# A Nanobody Interface on an Asp23/Gls24 Family Protein

Where an exposed strand of the target gives way to a helix, a lysine places a positive charge beside a tyrosine, a phenylalanine and an isoleucine. A binder covering this corner must satisfy charge and greasy surface together. The target was an Asp23/Gls24 family envelope stress response protein from Syntrophomonadaceae, and the binder was a nanobody. Every structure and every outcome described here was computed, not measured. Residues are numbered sequentially along each chain.

Target sequence: MHKITDTEIGIIQVSKEVIQTIAGLAAVDCYGLVGMVSQDLQTGISSILGRENVRKGVDVHYTEQGFVIDLYVMMGYGIKIKEVASSVIQKVTYVLRHTAGIPVAAVNVNVKGVKVPGNR

Starting nanobody sequence: QVQLQESGGGLVQPGGSLRLSCAASGRTSGLLASSWFRQAPGKEREFVATAVVKSGRTFYADSVQGRFTVSRDNAKNTVYLQMNSLKPEDTAVYYCAILISPSDDVWYIYWGQGTQVTVSS

Here is the predicted structure of the unmutated complex.
Amino acid sequence: MHKITDTEIGIIQVSKEVIQTIAGLAAVDCYGLVGMVSQDLQTGISSILGRENVRKGVDVHYTEQGFVIDLYVMMGYGIKIKEVASSVIQKVTYVLRHTAGIPVAAVNVNVKGVKVPGNR
Amino acid sequence: QVQLQESGGGLVQPGGSLRLSCAASGRTSGLLASSWFRQAPGKEREFVATAVVKSGRTFYADSVQGRFTVSRDNAKNTVYLQMNSLKPEDTAVYYCAILISPSDDVWYIYWGQGTQVTVSS
């Protein structure tokens, strides 16, 4: 990675992977999420990501309005998707702004599935 | 590589106003956003406001919405924080921060040394 070059002025170097990780960890702390999922478009298969890989369920784009954060998640059965998504958006926005000073313009929650109870 | 010069802090009575400035110099190409944070004694640093360079879009913490205004002079690479209707709870060290992306996929956050704002009668 990179090193701090000036001890009088604080310098924090932030990679795309760091933003993805911070956002993914903030999201999985929210009640109602099973976890982050991969966005593999070639196979169409969604896999729940372990903690060490939550960044792979996050896509980061910066725009003239600020950063847009796309989250790909699996939600729990019986959860009110809209309320959980709103809570996730608020938490991720707050954490990125307060922890890293990232100018977040939008957080989008893409629900890739819901944990289904066993066969009926 | 980047220098931040904060100014404008001081002592003010409740209800008063102050304008903070933060001038950025040095290697500032790729400057994306300027932000203000504050830290009161015994509390964690908290977000105050951000101005996005390209669009001019602004974001505020709920605690300052409607009282504080962040703006930029892009020609001078200077961000301002106009603080109106000041309250004792606004007493803190105010820090300037800038976000720079000199190349794709890497962002740098530079922090100033801070300027003290004290609101008391």

The lysine is Lys16. In the starting model, binder residues Asp105, Trp107, Ile109 and Trp111, in CDR3 and just beyond it, paired backbone to backbone with target residues Lys16, Val14, Ile12 and Gly10. CDR2 covered the target loops around Glu64 and Ala105.

## The Glu64 loop and the Lys16 corner

The opening variant combined K54E, in CDR2, with P102A, in CDR3. Predicted binding was stronger, and both mutations entered the working design. Lys54 had lain against the target's Glu64; Glu54 stayed there, now with like charges close together. Residue 102 had no steady target contact before or after. The contacts therefore do not explain the gain, which cannot be assigned to either mutation.

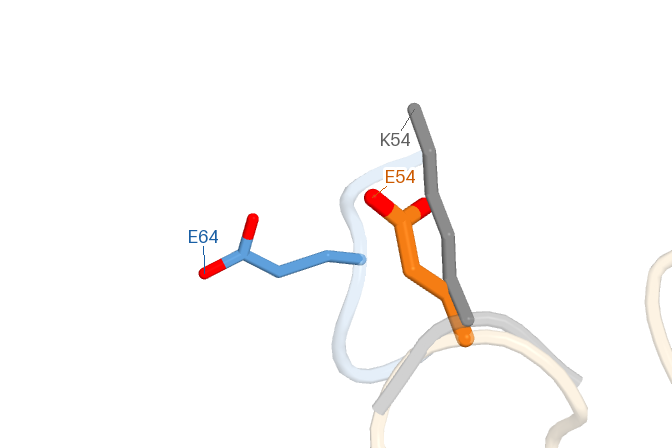
K54E beside target residue Glu64, with the old side chain in gray, the new one in orange and the target in blue. Each close-up shows one of several predicted models, with close polar atoms joined by dashes; the description keeps to bonds found in a majority of the models.

R57L in CDR2 and W107F in CDR3 were then tested together. Predicted binding was far weaker, and the working design stood. Arg57 had hydrogen-bonded through its side chain to the backbone of Ala105, whereas Leu57 only touched Gln65. Phe107 kept the backbone pairing with Val14 and the contacts with Ile19 and Phe67, but lost those with Ser15 and Lys16. A smaller aromatic ring probably covered this corner less well, although R57L may have shared in the loss.

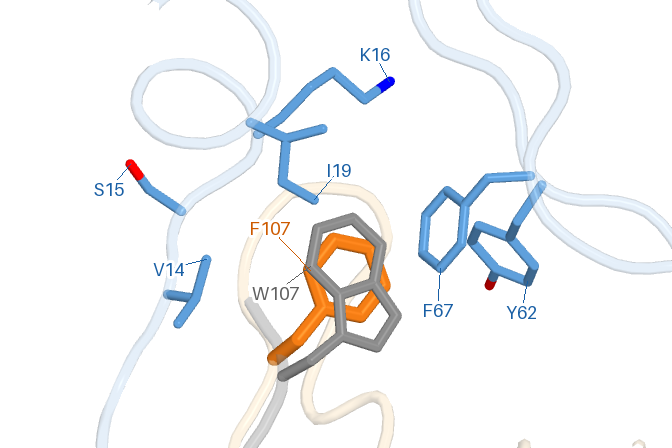
W107F with target residues Val14, Ser15, Lys16, Ile19, Tyr62 and Phe67.

The variant T50R + I109F paired a CDR2 mutation with one in CDR3. It brought a large predicted loss and was set aside. Thr50 had rested on Pro103, while Ile109 had paired with the Ile12 backbone and touched Val14 and Ala100. Neither replacement could be placed reliably in the model. Added bulk at both positions may have been hard to accommodate, but the two effects cannot be separated.

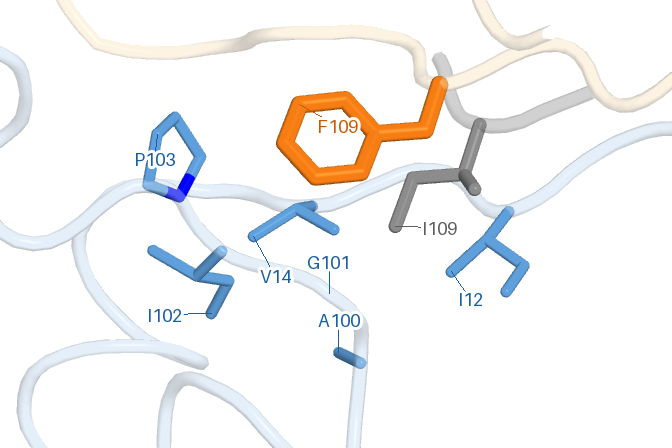
I109F with target residues Ile12, Val14, Ala100, Gly101, Ile102 and Pro103.

R57N was next joined to D105L, in CDR3. Predicted binding was weaker, and neither mutation was kept. Asn57 exchanged the bond to the Ala105 backbone for one to the Gln65 backbone. Leu105 still paired with the Lys16 backbone and touched that residue, but the salt bridge was gone. Losing a negative charge beside a lysine plausibly contributed.

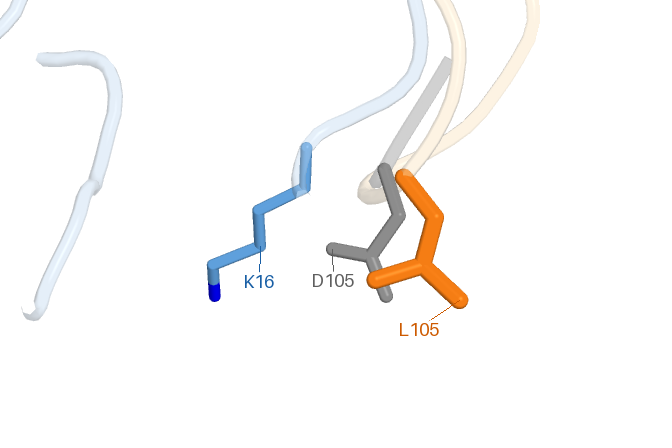
D105L with target residue Lys16.

## The Pro103 to Ala105 loop

F59L, a single CDR2 mutation, gave stronger predicted binding and was carried forward. Phe59 had spread over Arg97, Val104 and Ala105; Leu59 sat against Pro103 and Ala105 instead. Arg57 gained a hydrogen bond to Gln65, while Ser55 lost its contact with that residue. A smaller aliphatic side chain may simply have suited this loop better than an aromatic ring.

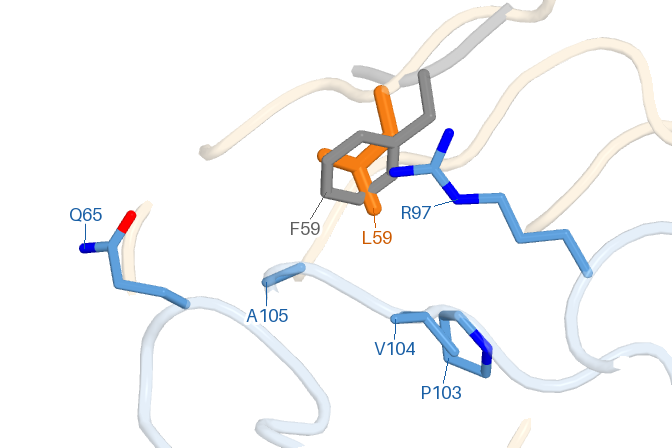
F59L with target residues Gln65, Arg97, Pro103, Val104 and Ala105.

With Leu59 in place, R57L + W107Y was modelled. Predicted binding was far weaker, so the working design was unchanged. Arg57 had been bonded to Gln65, and Trp107 had reached Ser15, Lys16, Ile19 and Phe67 while pairing with Val14. Neither new side chain settled into a dependable position. Tyrosine, like phenylalanine, is smaller than tryptophan, which may have mattered here, but R57L was again present.

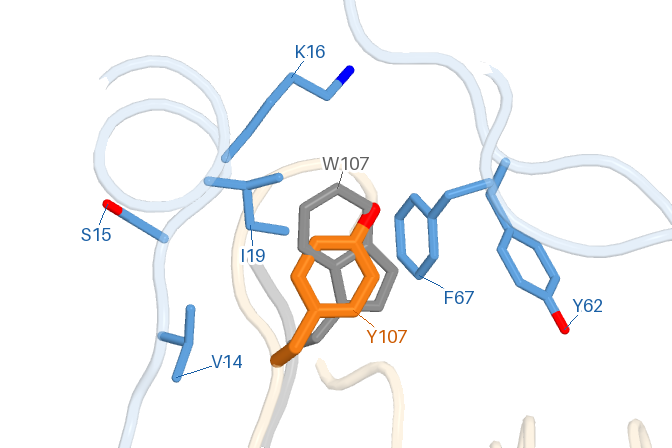
W107Y with target residues Val14, Ser15, Lys16, Ile19, Tyr62 and Phe67.

V106F + Y108D changed two CDR3 residues facing the strand around Gln13. Predicted binding was essentially unchanged, and the working design was retained. Phe106 kept the contact with Gln13 and added Ser15. Asp108 still touched Ile11 and replaced tyrosine's contact with Gln13 by a hydrogen bond, while Trp111 lost its contact with Ile12. These small exchanges may have balanced out.

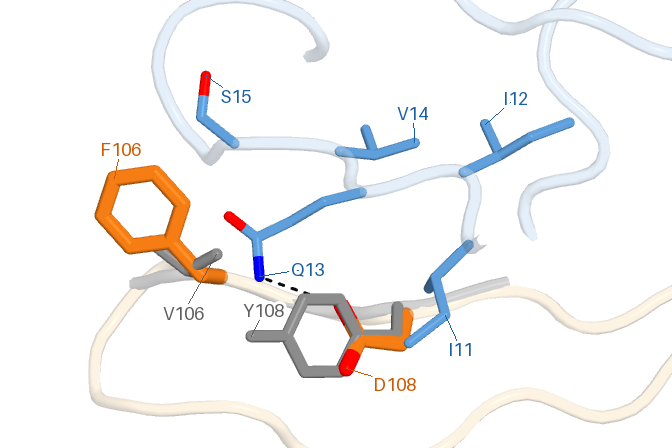
V106F and Y108D with target residues Ile11, Ile12, Gln13, Val14 and Ser15.

L31I, in CDR1, was combined with T50A, in CDR2. Predicted binding was stronger, and both mutations were adopted. Residue 31 had no steady target contact in either form, and Ala50 met Pro103 only marginally where Thr50 had rested on it. Elsewhere, Trp107 now touched Tyr62 and Ile109 touched Gly101. Those new contacts may account for the gain, but which mutation produced them is unresolved.

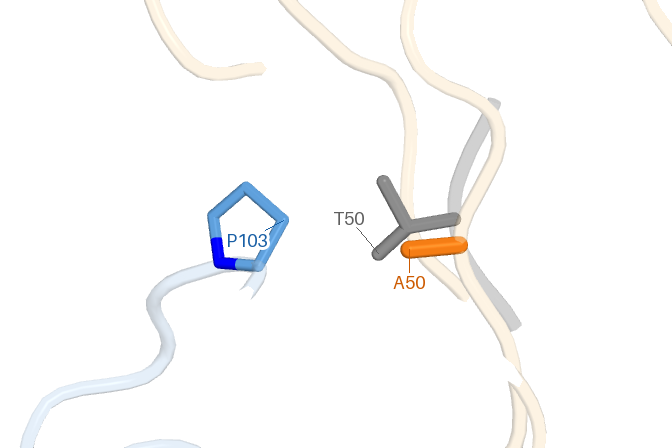
T50A with target residue Pro103.

## The Tyr62 and Phe67 surface

S55M in CDR2 was paired with L99V in CDR3. The result was a large predicted loss, and neither was kept. Ser55 had paired with the Glu64 backbone and also bonded to it through its side chain; Met55 merely lay against Glu64. Val99 held Phe67 but let go of Tyr62 and Pro103. Methionine cannot replace serine's hydroxyl and valine is shorter than leucine, so either change could have contributed.

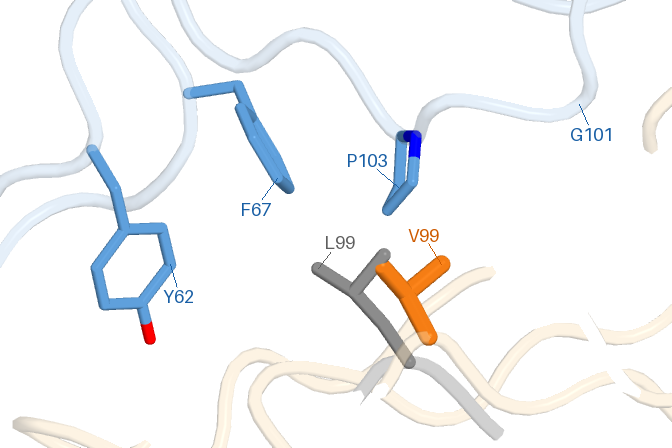
L99V with target residues Tyr62, Phe67, Gly101 and Pro103.

W107F was now examined alone. Predicted binding was far weaker, and Trp107 stayed. The backbone pairing with Val14 survived, as did contacts with Ile19 and Phe67, but those with Lys16 and Tyr62 disappeared. Asp105 formed a salt bridge with Lys16 that did not compensate. With no companion mutation, this loss belonged to the tryptophan replacement, and the smaller ring's reduced coverage is the likeliest reason.

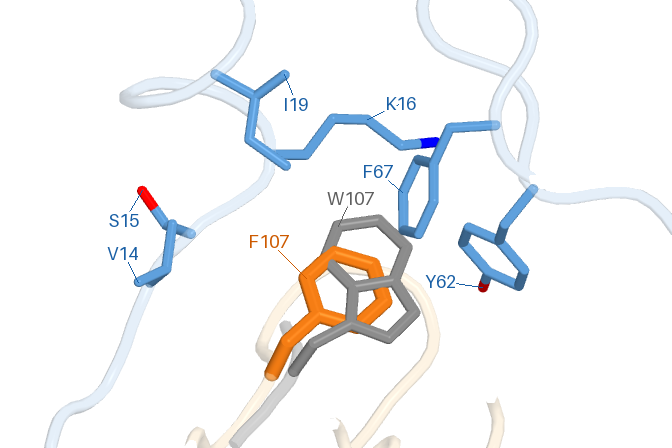
W107F, as a single mutation, with target residues Val14, Ser15, Lys16, Ile19, Tyr62 and Phe67.

L32I in CDR1 and I109D in CDR3 formed the next variant. Predicted binding fell heavily, leaving the working design as it was. Ile32 lost the backbone hydrogen bond to Tyr62, though it touched Tyr62 and Phe67. Asp109 kept its pairing with Ile12 but exchanged contact with Gly101 for contact with Ile12. Placing a charged side chain against nonpolar isoleucine was probably unfavorable, with L32I a possible contributor.

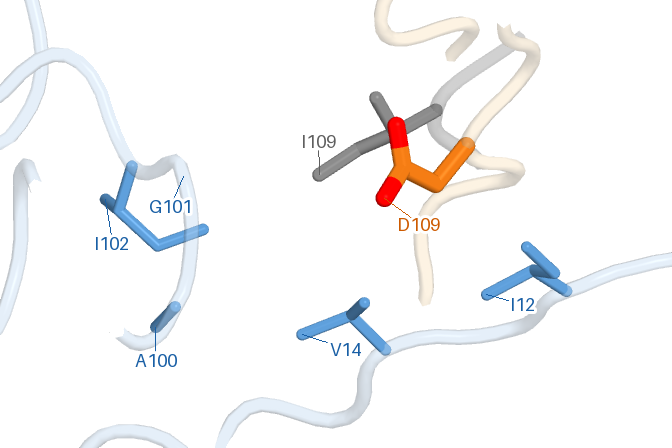
I109D with target residues Ile12, Val14, Ala100, Gly101 and Ile102.

## The Arg97 edge and the Ile12 strand

L59V + D105N altered CDR2 and CDR3 together. Predicted binding was much weaker, and both were rejected. Val59 left Pro103 and Ala105 for Arg97, and Phe47 lost its contacts with His98. Asn105 kept every contact Asp105 had made with Lys16, including the backbone pairing. It did, however, remove the negative charge beside the lysine, which may have added to the loss.

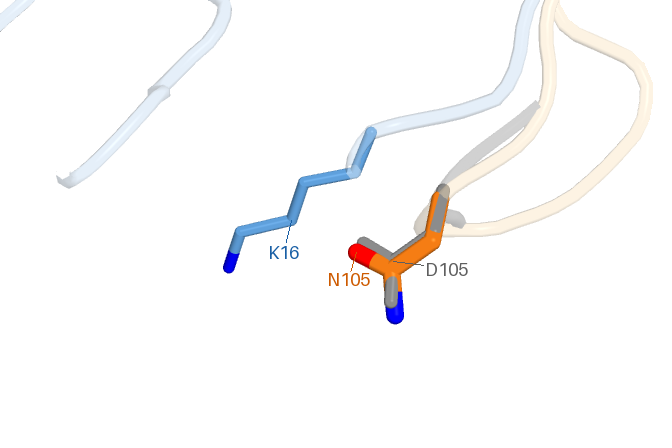
D105N with target residue Lys16.

L59V then appeared with I109L. This too was a large predicted loss, and the working design remained. Val59 again moved from Pro103 and Ala105 to Arg97. Leu109 preserved the pairing with Ile12 but not the contact with Gly101. Leucine is as greasy as isoleucine, so side-chain shape may have mattered, though L59V clouds that reading.

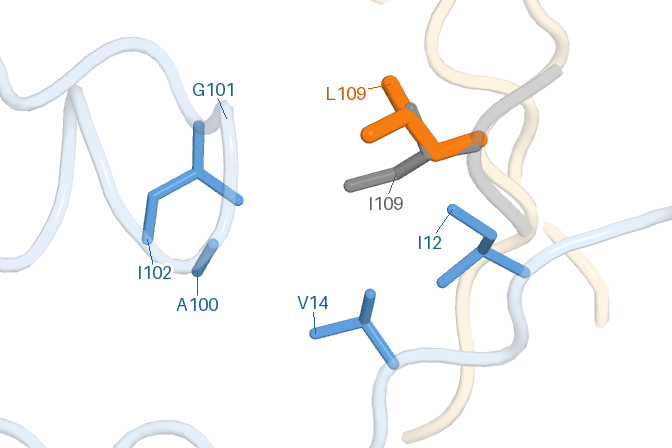
I109L with target residues Ile12, Val14, Ala100, Gly101 and Ile102.

S55H was coupled with Y110Q, in CDR3. Predicted binding was weaker, and neither mutation was retained. His55 bonded to the Glu64 side chain, but both of serine's hydrogen-bonding links to the Glu64 backbone were lost. Gln110 still touched Ile11. The larger histidine may have disturbed the close backbone pairing.

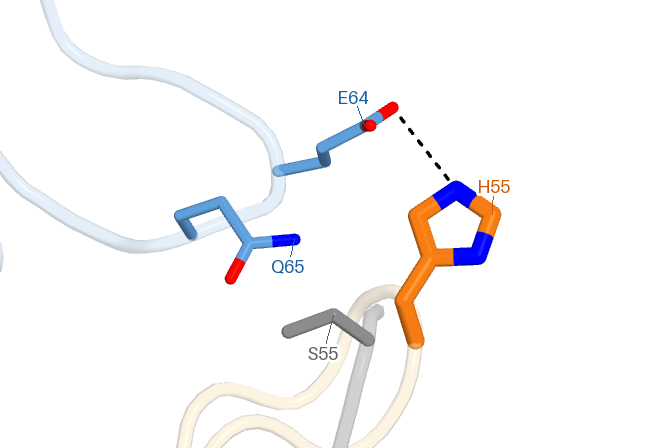
S55H with target residues Glu64 and Gln65.

S55R + I109Y joined the same CDR2 position to the center of the CDR3 strand. Predicted binding was far weaker, and the working design was kept. Arg55 made a salt bridge with Glu64 but lost serine's backbone links. Tyr109 retained the Ile12 pairing and the Gly101 contact, adding a side-chain bond to the Gly101 backbone. Leu99 and Trp107 both lost Tyr62. Extra bulk at the two positions may have cost more than the new polar contacts returned.

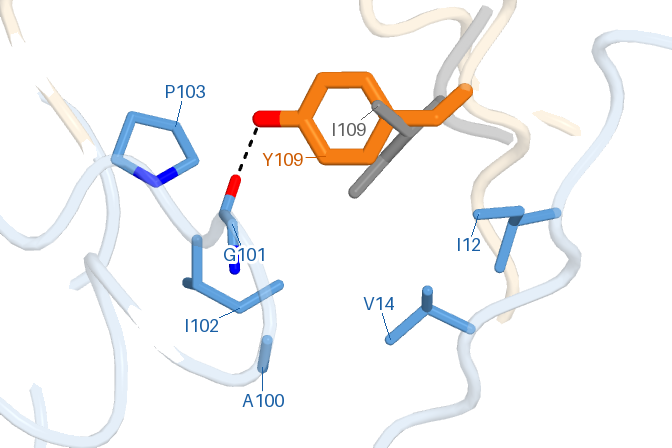
I109Y with target residues Ile12, Val14, Ala100, Gly101, Ile102 and Pro103.

The best design overall therefore carried L31I + T50A + K54E + F59L + P102A, a large predicted gain over the starting nanobody.

Best design sequence: QVQLQESGGGLVQPGGSLRLSCAASGRTSGILASSWFRQAPGKEREFVAAAVVESGRTLYADSVQGRFTVSRDNAKNTVYLQMNSLKPEDTAVYYCAILISASDDVWYIYWGQGTQVTVSS

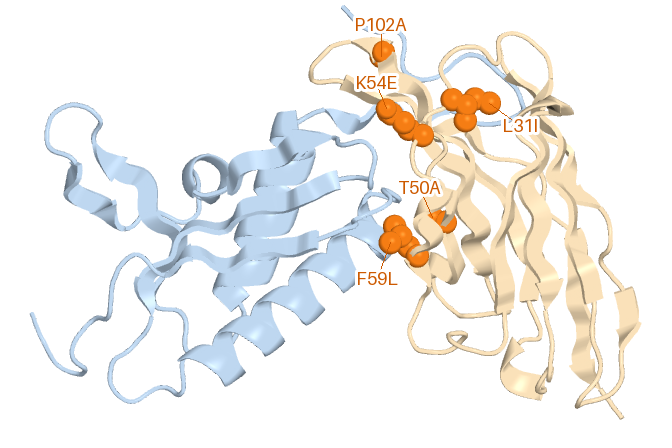
The whole complex, with the target in pale blue, the binder in pale orange and the side chains that differ from the start as orange spheres.

## What this target wants from a binder

The predictions favor a CDR3 strand that pairs with the target backbone from Gly10 to Lys16, but pairing alone was not enough. Position 107 wants tryptophan, whose broad ring covers Lys16, Ile19, Tyr62 and Phe67; phenylalanine alone was much worse, and tyrosine failed alongside R57L. Position 109 appears to want isoleucine. Phenylalanine, aspartate, leucine and tyrosine all accompanied large losses, though always with a second mutation.

In CDR2, position 59 favors leucine over phenylalanine beside Pro103 and Ala105, while valine appeared only in heavily weakened pairs. Position 55 seems to need a small hydroxyl side chain that can bond to the Glu64 backbone; a new bond or salt bridge to the Glu64 side chain did not rescue larger replacements. An acid at 105, facing Lys16, and arginine at 57 also look worth keeping, although their replacements were never tested alone. Positions 106 and 108 tolerated a joint change. The predictions advise against trimming Trp107, and more tentatively against bulk or charge at 109 and bulk at 55.